Shaping a minibinder against a DUF4065 domain

The chemical problem at this site is to cover exposed hydrophobic side chains while satisfying the charged groups and backbone polar atoms among them. The target is a DUF4065 domain-containing protein from Mycobacteroides abscessus, and the binder has 64 residues. Every structure and binding outcome here comes from computation rather than measurement.

Target sequence: MATANDVAAYILRQRKIVESVRLQKLLYYSQAWHLVAMDAPLFEDQIAAYELGPVVHSVWKKYEGQVTISHRNAVGDPDALTDSEREVVDAVIEAYRRILPFELSALTHIEAPWVDAWARRFDRGISHEAMRSYYASEVVKPKSLRTTPQVPHVPRARVTYIDANEFDEIEDALERPDEPSGLLAAVTRRRK

Starting binder: MELDENLTPRERKIVEIFRAMQRRVEEEGLTPRQVDSEMHRIMHAIHEGDEGIERAREYLGLSR

Structure prediction before any mutation:
Amino acid sequence: MATANDVAAYILRQRKIVESVRLQKLLYYSQAWHLVAMDAPLFEDQIAAYELGPVVHSVWKKYEGQVTISHRNAVGDPDALTDSEREVVDAVIEAYRRILPFELSALTHIEAPWVDAWARRFDRGISHEAMRSYYASEVVKPKSLRTTPQVPHVPRARVTYIDANEFDEIEDALERPDEPSGLLAAVTRRRK
Amino acid sequence: MELDENLTPRERKIVEIFRAMQRRVEEEGLTPRQVDSEMHRIMHAIHEGDEGIERAREYLGLSR
């Protein structure tokens, strides 16, 4: 089974440079949607509620102090993922690609898994069941969170319940300027 | 892309706070330690309820 650092290395390989905040949120959503799609965890590393949202501490520790992380500095083995695991992670990367790092953070702060874990005094761990239950419900009611992009394309019944507005977020991204610098612009410019 | 109209007013205010923090981090070049300190203050205010959300928004210069 891949570790969270192996999954992080895969994300970094696909994106080249990722903000630390974005990396943690993509790990979180990869785990959550893998639980929905496969009824099994993508990794066993614990996820906990931190002030900026869910954090995989074992990955955060490896990149501590870095604002952005380059694939050249990645720890872990991106080839440890199976083909089906990569499909889920790729779907998550695509589904969230237009959302800025702090927007991803904000999104997690309005979703029950983080909210409920953060409210607990003694244990801020985010359980697999909390993630699976909540994000499975998002498949049924995708309109409740407009800023959540299209639910990642997983095998189940996704298409039969999606209206046109929920598909058009990809079109909006395609209408953005064709700058190859989406992530690099965020690193080198003050906005984005 | 515009914020989702299905967000509650409270949720929109929270999202706006995070967007403002992102702009501030980028424009002022905040260090990771500074970001941690500012987000701790803001999250504490948000958890105090609606009055705390308004204080955080005022602190960040957002419209009422």

In the starting model, the binder's first helix lies against target residues from Leu100 to Ile110. Its second helix reaches target Glu51, Leu52, Val67, Trp114 and Trp118, and its N-terminal loop touches target Leu145. Each variant is built on, and compared with, the best design so far, called the current lead.

For this binder, M39V hinders predicted binding. Met39, in the second helix, rests against target Leu52, whereas the valine variant has no reliable docked structure. A short, branched side chain probably cannot reach as far as methionine.

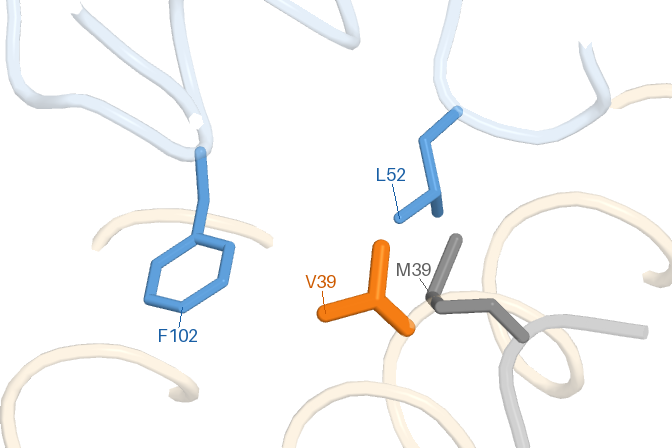
M39V near target Leu52 and Phe102, with the old side chain gray, the new one orange and target residues blue. Only one of the repeated predictions is pictured each time, with dashes for its possible hydrogen bonds; the description keeps to bonds found in a majority of the models.

Think of F18L+E26D as a downgrade to predicted binding. Phe18, in the first helix, lies against target Phe102, Ser105, Ala106 and His109, while Glu26 has no lasting contact. The variant cannot be placed with confidence. Losing the ring is the likelier cause, but this pair does not separate the mutations.

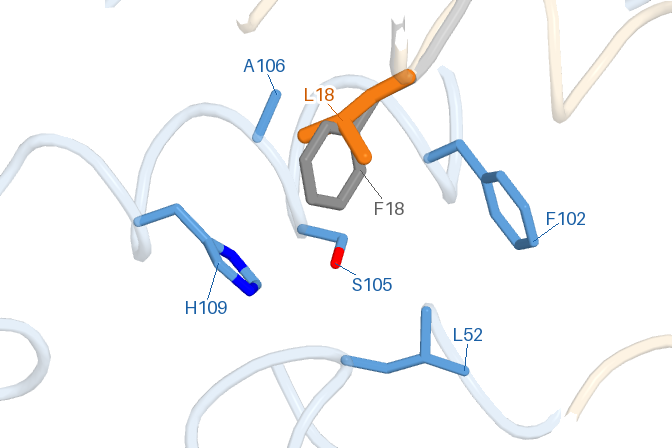
F18L laid onto the earlier pose, near target Phe102, Ser105, Ala106 and His109.

With the current lead as the baseline, R19H lowers predicted affinity. Arg19, in the first helix, forms a salt bridge with target Glu103, and with histidine there the binding mode becomes uncertain. Shorter and mostly uncharged, histidine is presumably a poorer partner for the carboxylate.

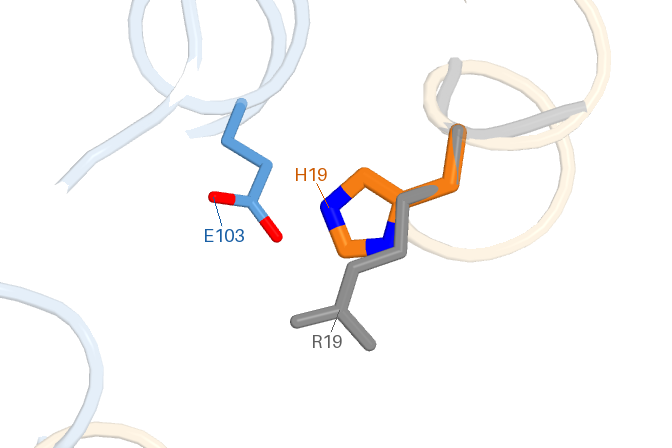
R19H laid onto the earlier pose, beside target Glu103.

The effect of H44Q on predicted binding is positive. Neither histidine nor glutamine at this second-helix position keeps hold of the target, so the contacts do not explain the gain. This variant becomes the current lead.

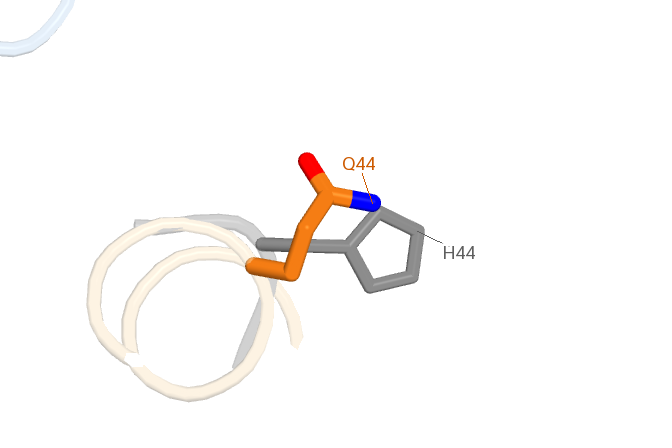
H44Q, with no target residue close enough to be drawn.

Q22Y greatly hinders binding in the prediction. Gln22, in the first helix, nestles against target Leu100 and Phe102 and hydrogen-bonds to the Phe102 backbone. The tyrosine variant finds no convincing placement, perhaps because a rigid ring cannot put a polar group where the slender amide does.

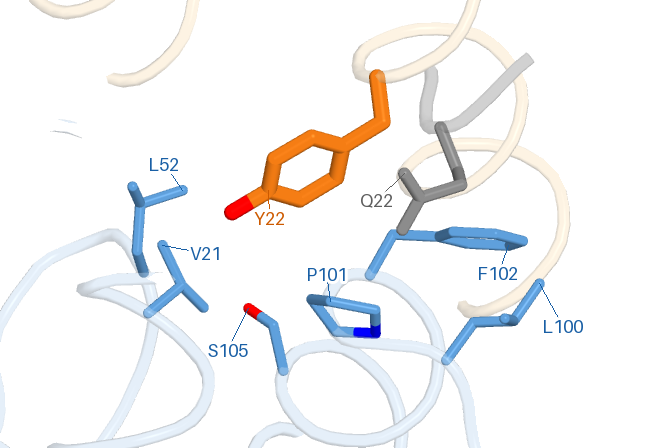
Q22Y near target Leu100, Pro101 and Phe102.

Think of F18M as a large downgrade to computed binding. The ring that spans target Phe102, Ser105, Ala106 and His109 gives way to a flexible chain, and no dependable complex emerges. Methionine is also hydrophobic, which suggests that shape and size matter here.

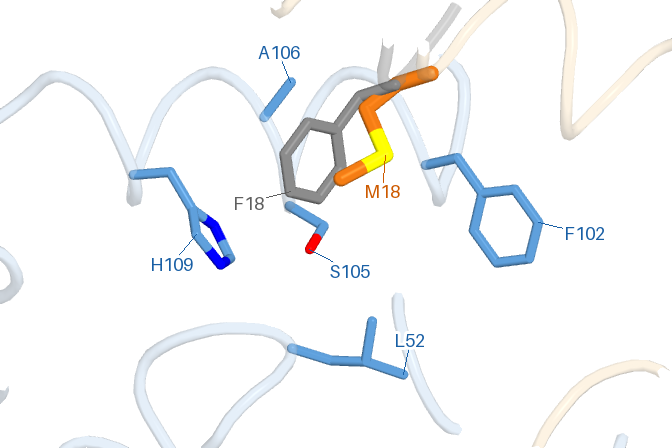
F18M near target Phe102, Ser105, Ala106 and His109.

Relative to the current lead, L7E sharply lowers predicted affinity. Leu7, in the N-terminal loop, leans on target Lys143. Glutamate might seem a natural partner for lysine, yet the variant has no well-defined pose. Lysine also has a long hydrocarbon stem, and leucine may be the better cover for it.

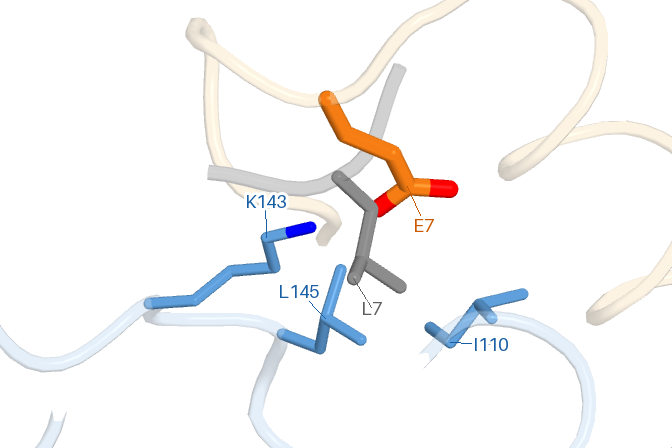
L7E near target Ile110, Lys143 and Leu145.

The effect of D4K+I42L on modelled binding is strongly negative. In the current lead, loop residue Asp4 sits against target Ser144 and hydrogen-bonds to its backbone, while Ile42, in the second helix, makes no consistent contact. The variant's docking is unresolved. Lysine may be unwelcome near target Lys143 and Arg146, although I42L could also contribute.

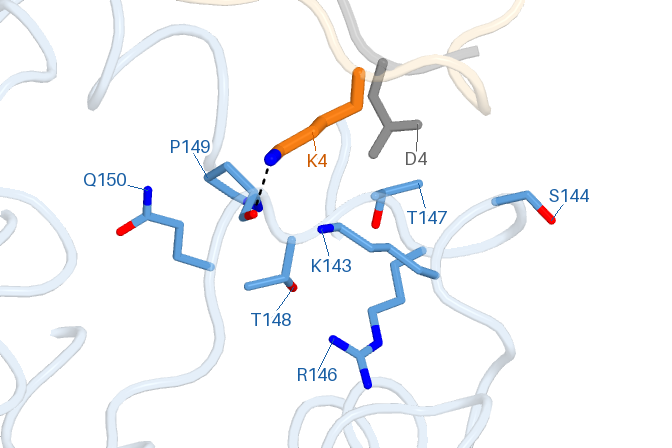
D4K near target Lys143, Ser144, Arg146 and Thr147.

For this binder, E2R+P32I severely hinders predicted binding. Glu2, in the loop, only grazes target Leu145, Arg146 and Thr147, and Pro32, in the second helix, meets target Val67. No trustworthy arrangement is found for the variant. Repulsion from Arg146 or a poor fit for branched isoleucine could be responsible.

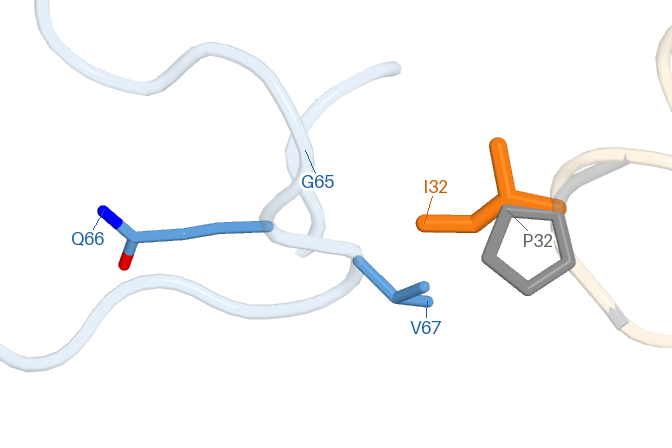
P32I laid onto the earlier pose, near target Gly65, Gln66 and Val67.

Think of P32M as an upgrade to predicted binding. Methionine keeps proline's contact with target Val67 and adds Gly65. A long, unbranched side chain plausibly settles along this target loop, whose glycine leaves the backbone accessible. The mutation joins H44Q in the current lead.

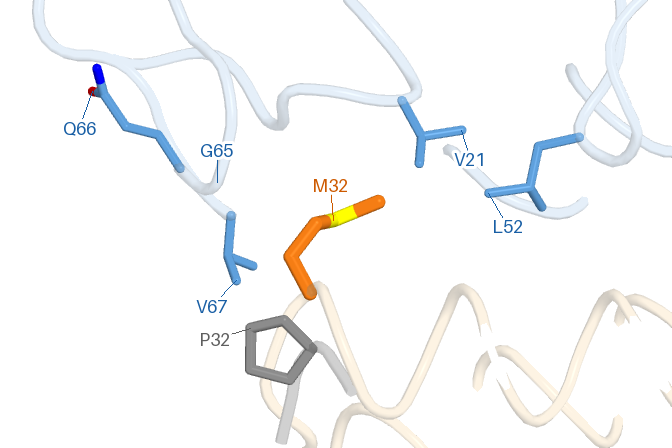
P32M near target Gly65, Gln66 and Val67.

Against this baseline, F18L lowers expected affinity by a large margin. The contacts with target Phe102, Ser105, Ala106 and His109 again give way to an uncertain pose, this time without E26D. Taken with F18M, the result suggests that this surface needs a broad, flat ring.

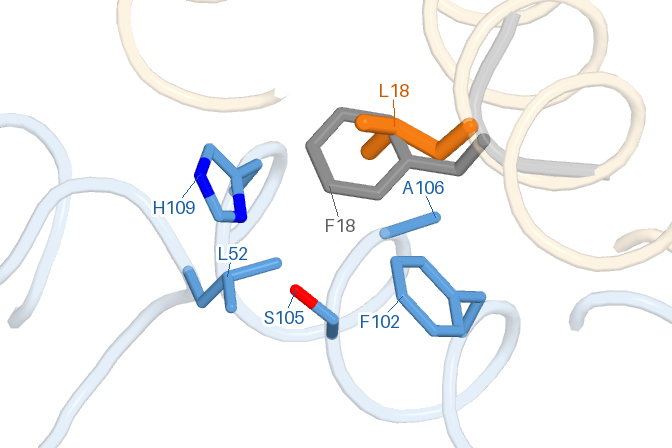
F18L laid onto the earlier pose, near target Phe102, Ser105, Ala106 and His109.

The predicted effect of Q22W on binding is strongly negative. Gln22 now fits against target Leu100, Pro101 and Phe102, still bonding to the Phe102 backbone, while the tryptophan variant cannot be docked reliably. Like tyrosine, tryptophan is probably too bulky to reproduce that bond.

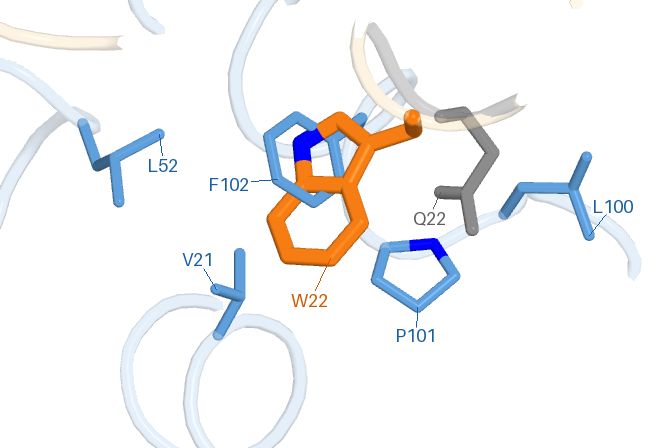
Q22W laid onto the earlier pose, near target Leu100, Pro101 and Phe102.

For this binder, L3I+D36E helps predicted binding. Loop position 3 trades a glancing contact with target Leu145 for one with Thr147. Position 36, in the second helix, goes from brushing target Glu51 and Leu52 to brushing Glu51 and Trp60. Elsewhere, binder Asn6 and Arg19 gain hydrogen bonds to the backbones of target Pro142 and Leu145, respectively, and binder Leu7 settles against target Lys143. The benefit may come from a better-seated loop, but neither mutation can be credited alone. Both are carried forward.

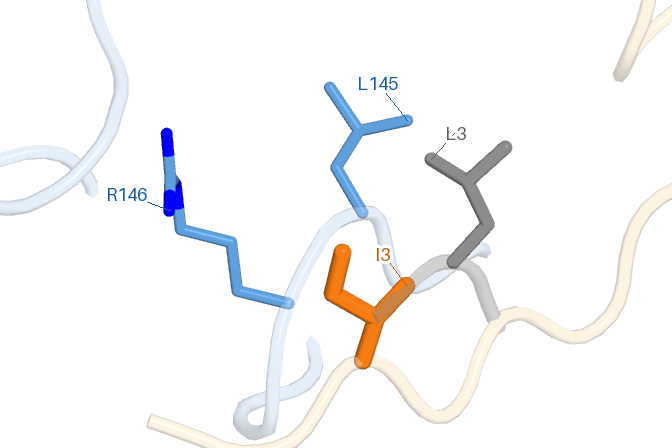
L3I near target Leu145 and Arg146, with the old binder laid onto the new pose.

Think of V35I+H47Q, both in the second helix, as an upgrade to modelled binding. Val35 touches only target Phe102, whereas isoleucine also reaches Leu52 and Val67. His47 has no persistent contact in the current lead, and glutamine just skims target Trp118. Binder Asn6 gains contact with target Lys141, while binder Arg19 loses its backbone bond and comes near the like-charged target Arg146. Fuller hydrophobic packing by Ile35 is a reasonable explanation, though it is not tested alone. The pair enters the current lead.

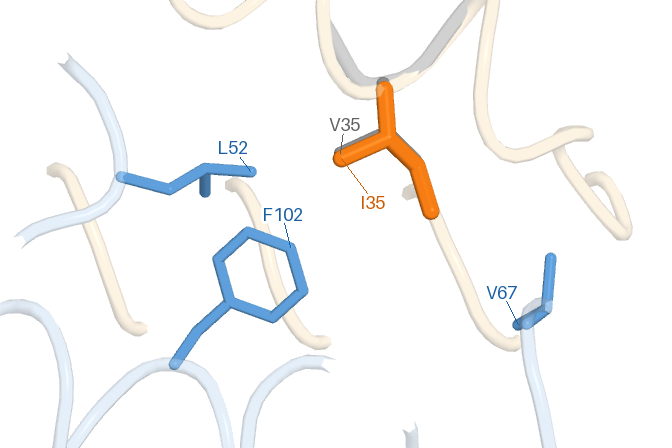
V35I near target Leu52, Val67 and Phe102.

With this new lead as the baseline, R19H lowers predicted affinity. Histidine removes the like-charge pairing with target Arg146, but replaces the Glu103 salt bridge with a hydrogen bond. The binder shifts: its Val15 gains target Ala106, while its Asn6 and Leu7 lose their hold on target Lys141, Pro142 and Lys143. Both R19H variants suggest that the salt bridge helps to position the binder.

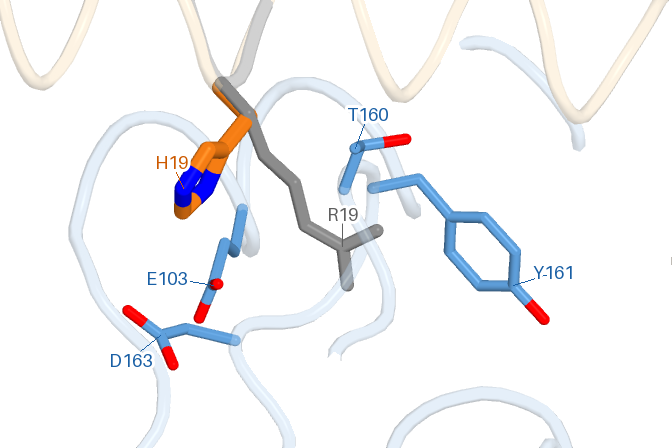
R19H near target Glu103, with the old binder laid onto the new pose.

The effect of I3E on predicted binding is about neutral. Ile3 makes a backbone-to-backbone hydrogen bond with target Thr147, whereas glutamate only lightly touches Ser144, Leu145 and Arg146. That particular bond appears dispensable, and the current lead keeps isoleucine.

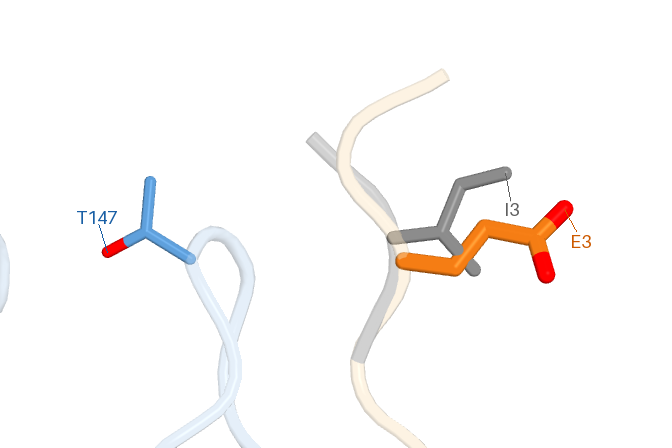
I3E beside target Thr147.

The best design overall is therefore L3I+P32M+V35I+D36E+H44Q+H47Q. It is predicted to bind far better than the starting design, with a confidently modelled interface.

Final binder: MEIDENLTPRERKIVEIFRAMQRRVEEEGLTMRQIESEMHRIMQAIQEGDEGIERAREYLGLSR

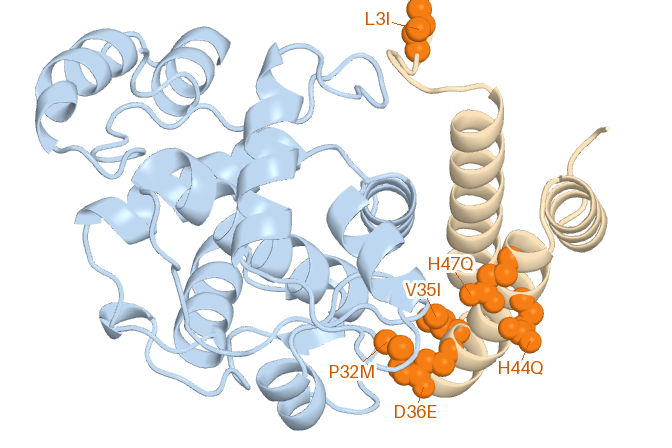
The final complex, with the target pale blue, the binder pale orange and side chains that differ from the start as orange spheres.

The predictions favor a first helix with an aromatic ring at position 18, a slim amide at 22 to bond with the target's Phe102 backbone, and arginine at 19 to pair with target Glu103. In the second helix they favor hydrophobic side chains with enough reach to cover target Leu52, Gly65, Val67 and Phe102: methionine at 32 and 39, and probably isoleucine at 35. Glutamine at 44 is preferred for reasons that remain unclear. The N-terminal loop does best lying along target Lys141 to Thr147, with leucine at 7 and some freedom at 3.

The models disfavor leucine or methionine at 18, histidine at 19, large rings at 22, valine at 39 and glutamate at 7. Positive charges at 2 and 4 also look risky, although that evidence comes only from paired mutations.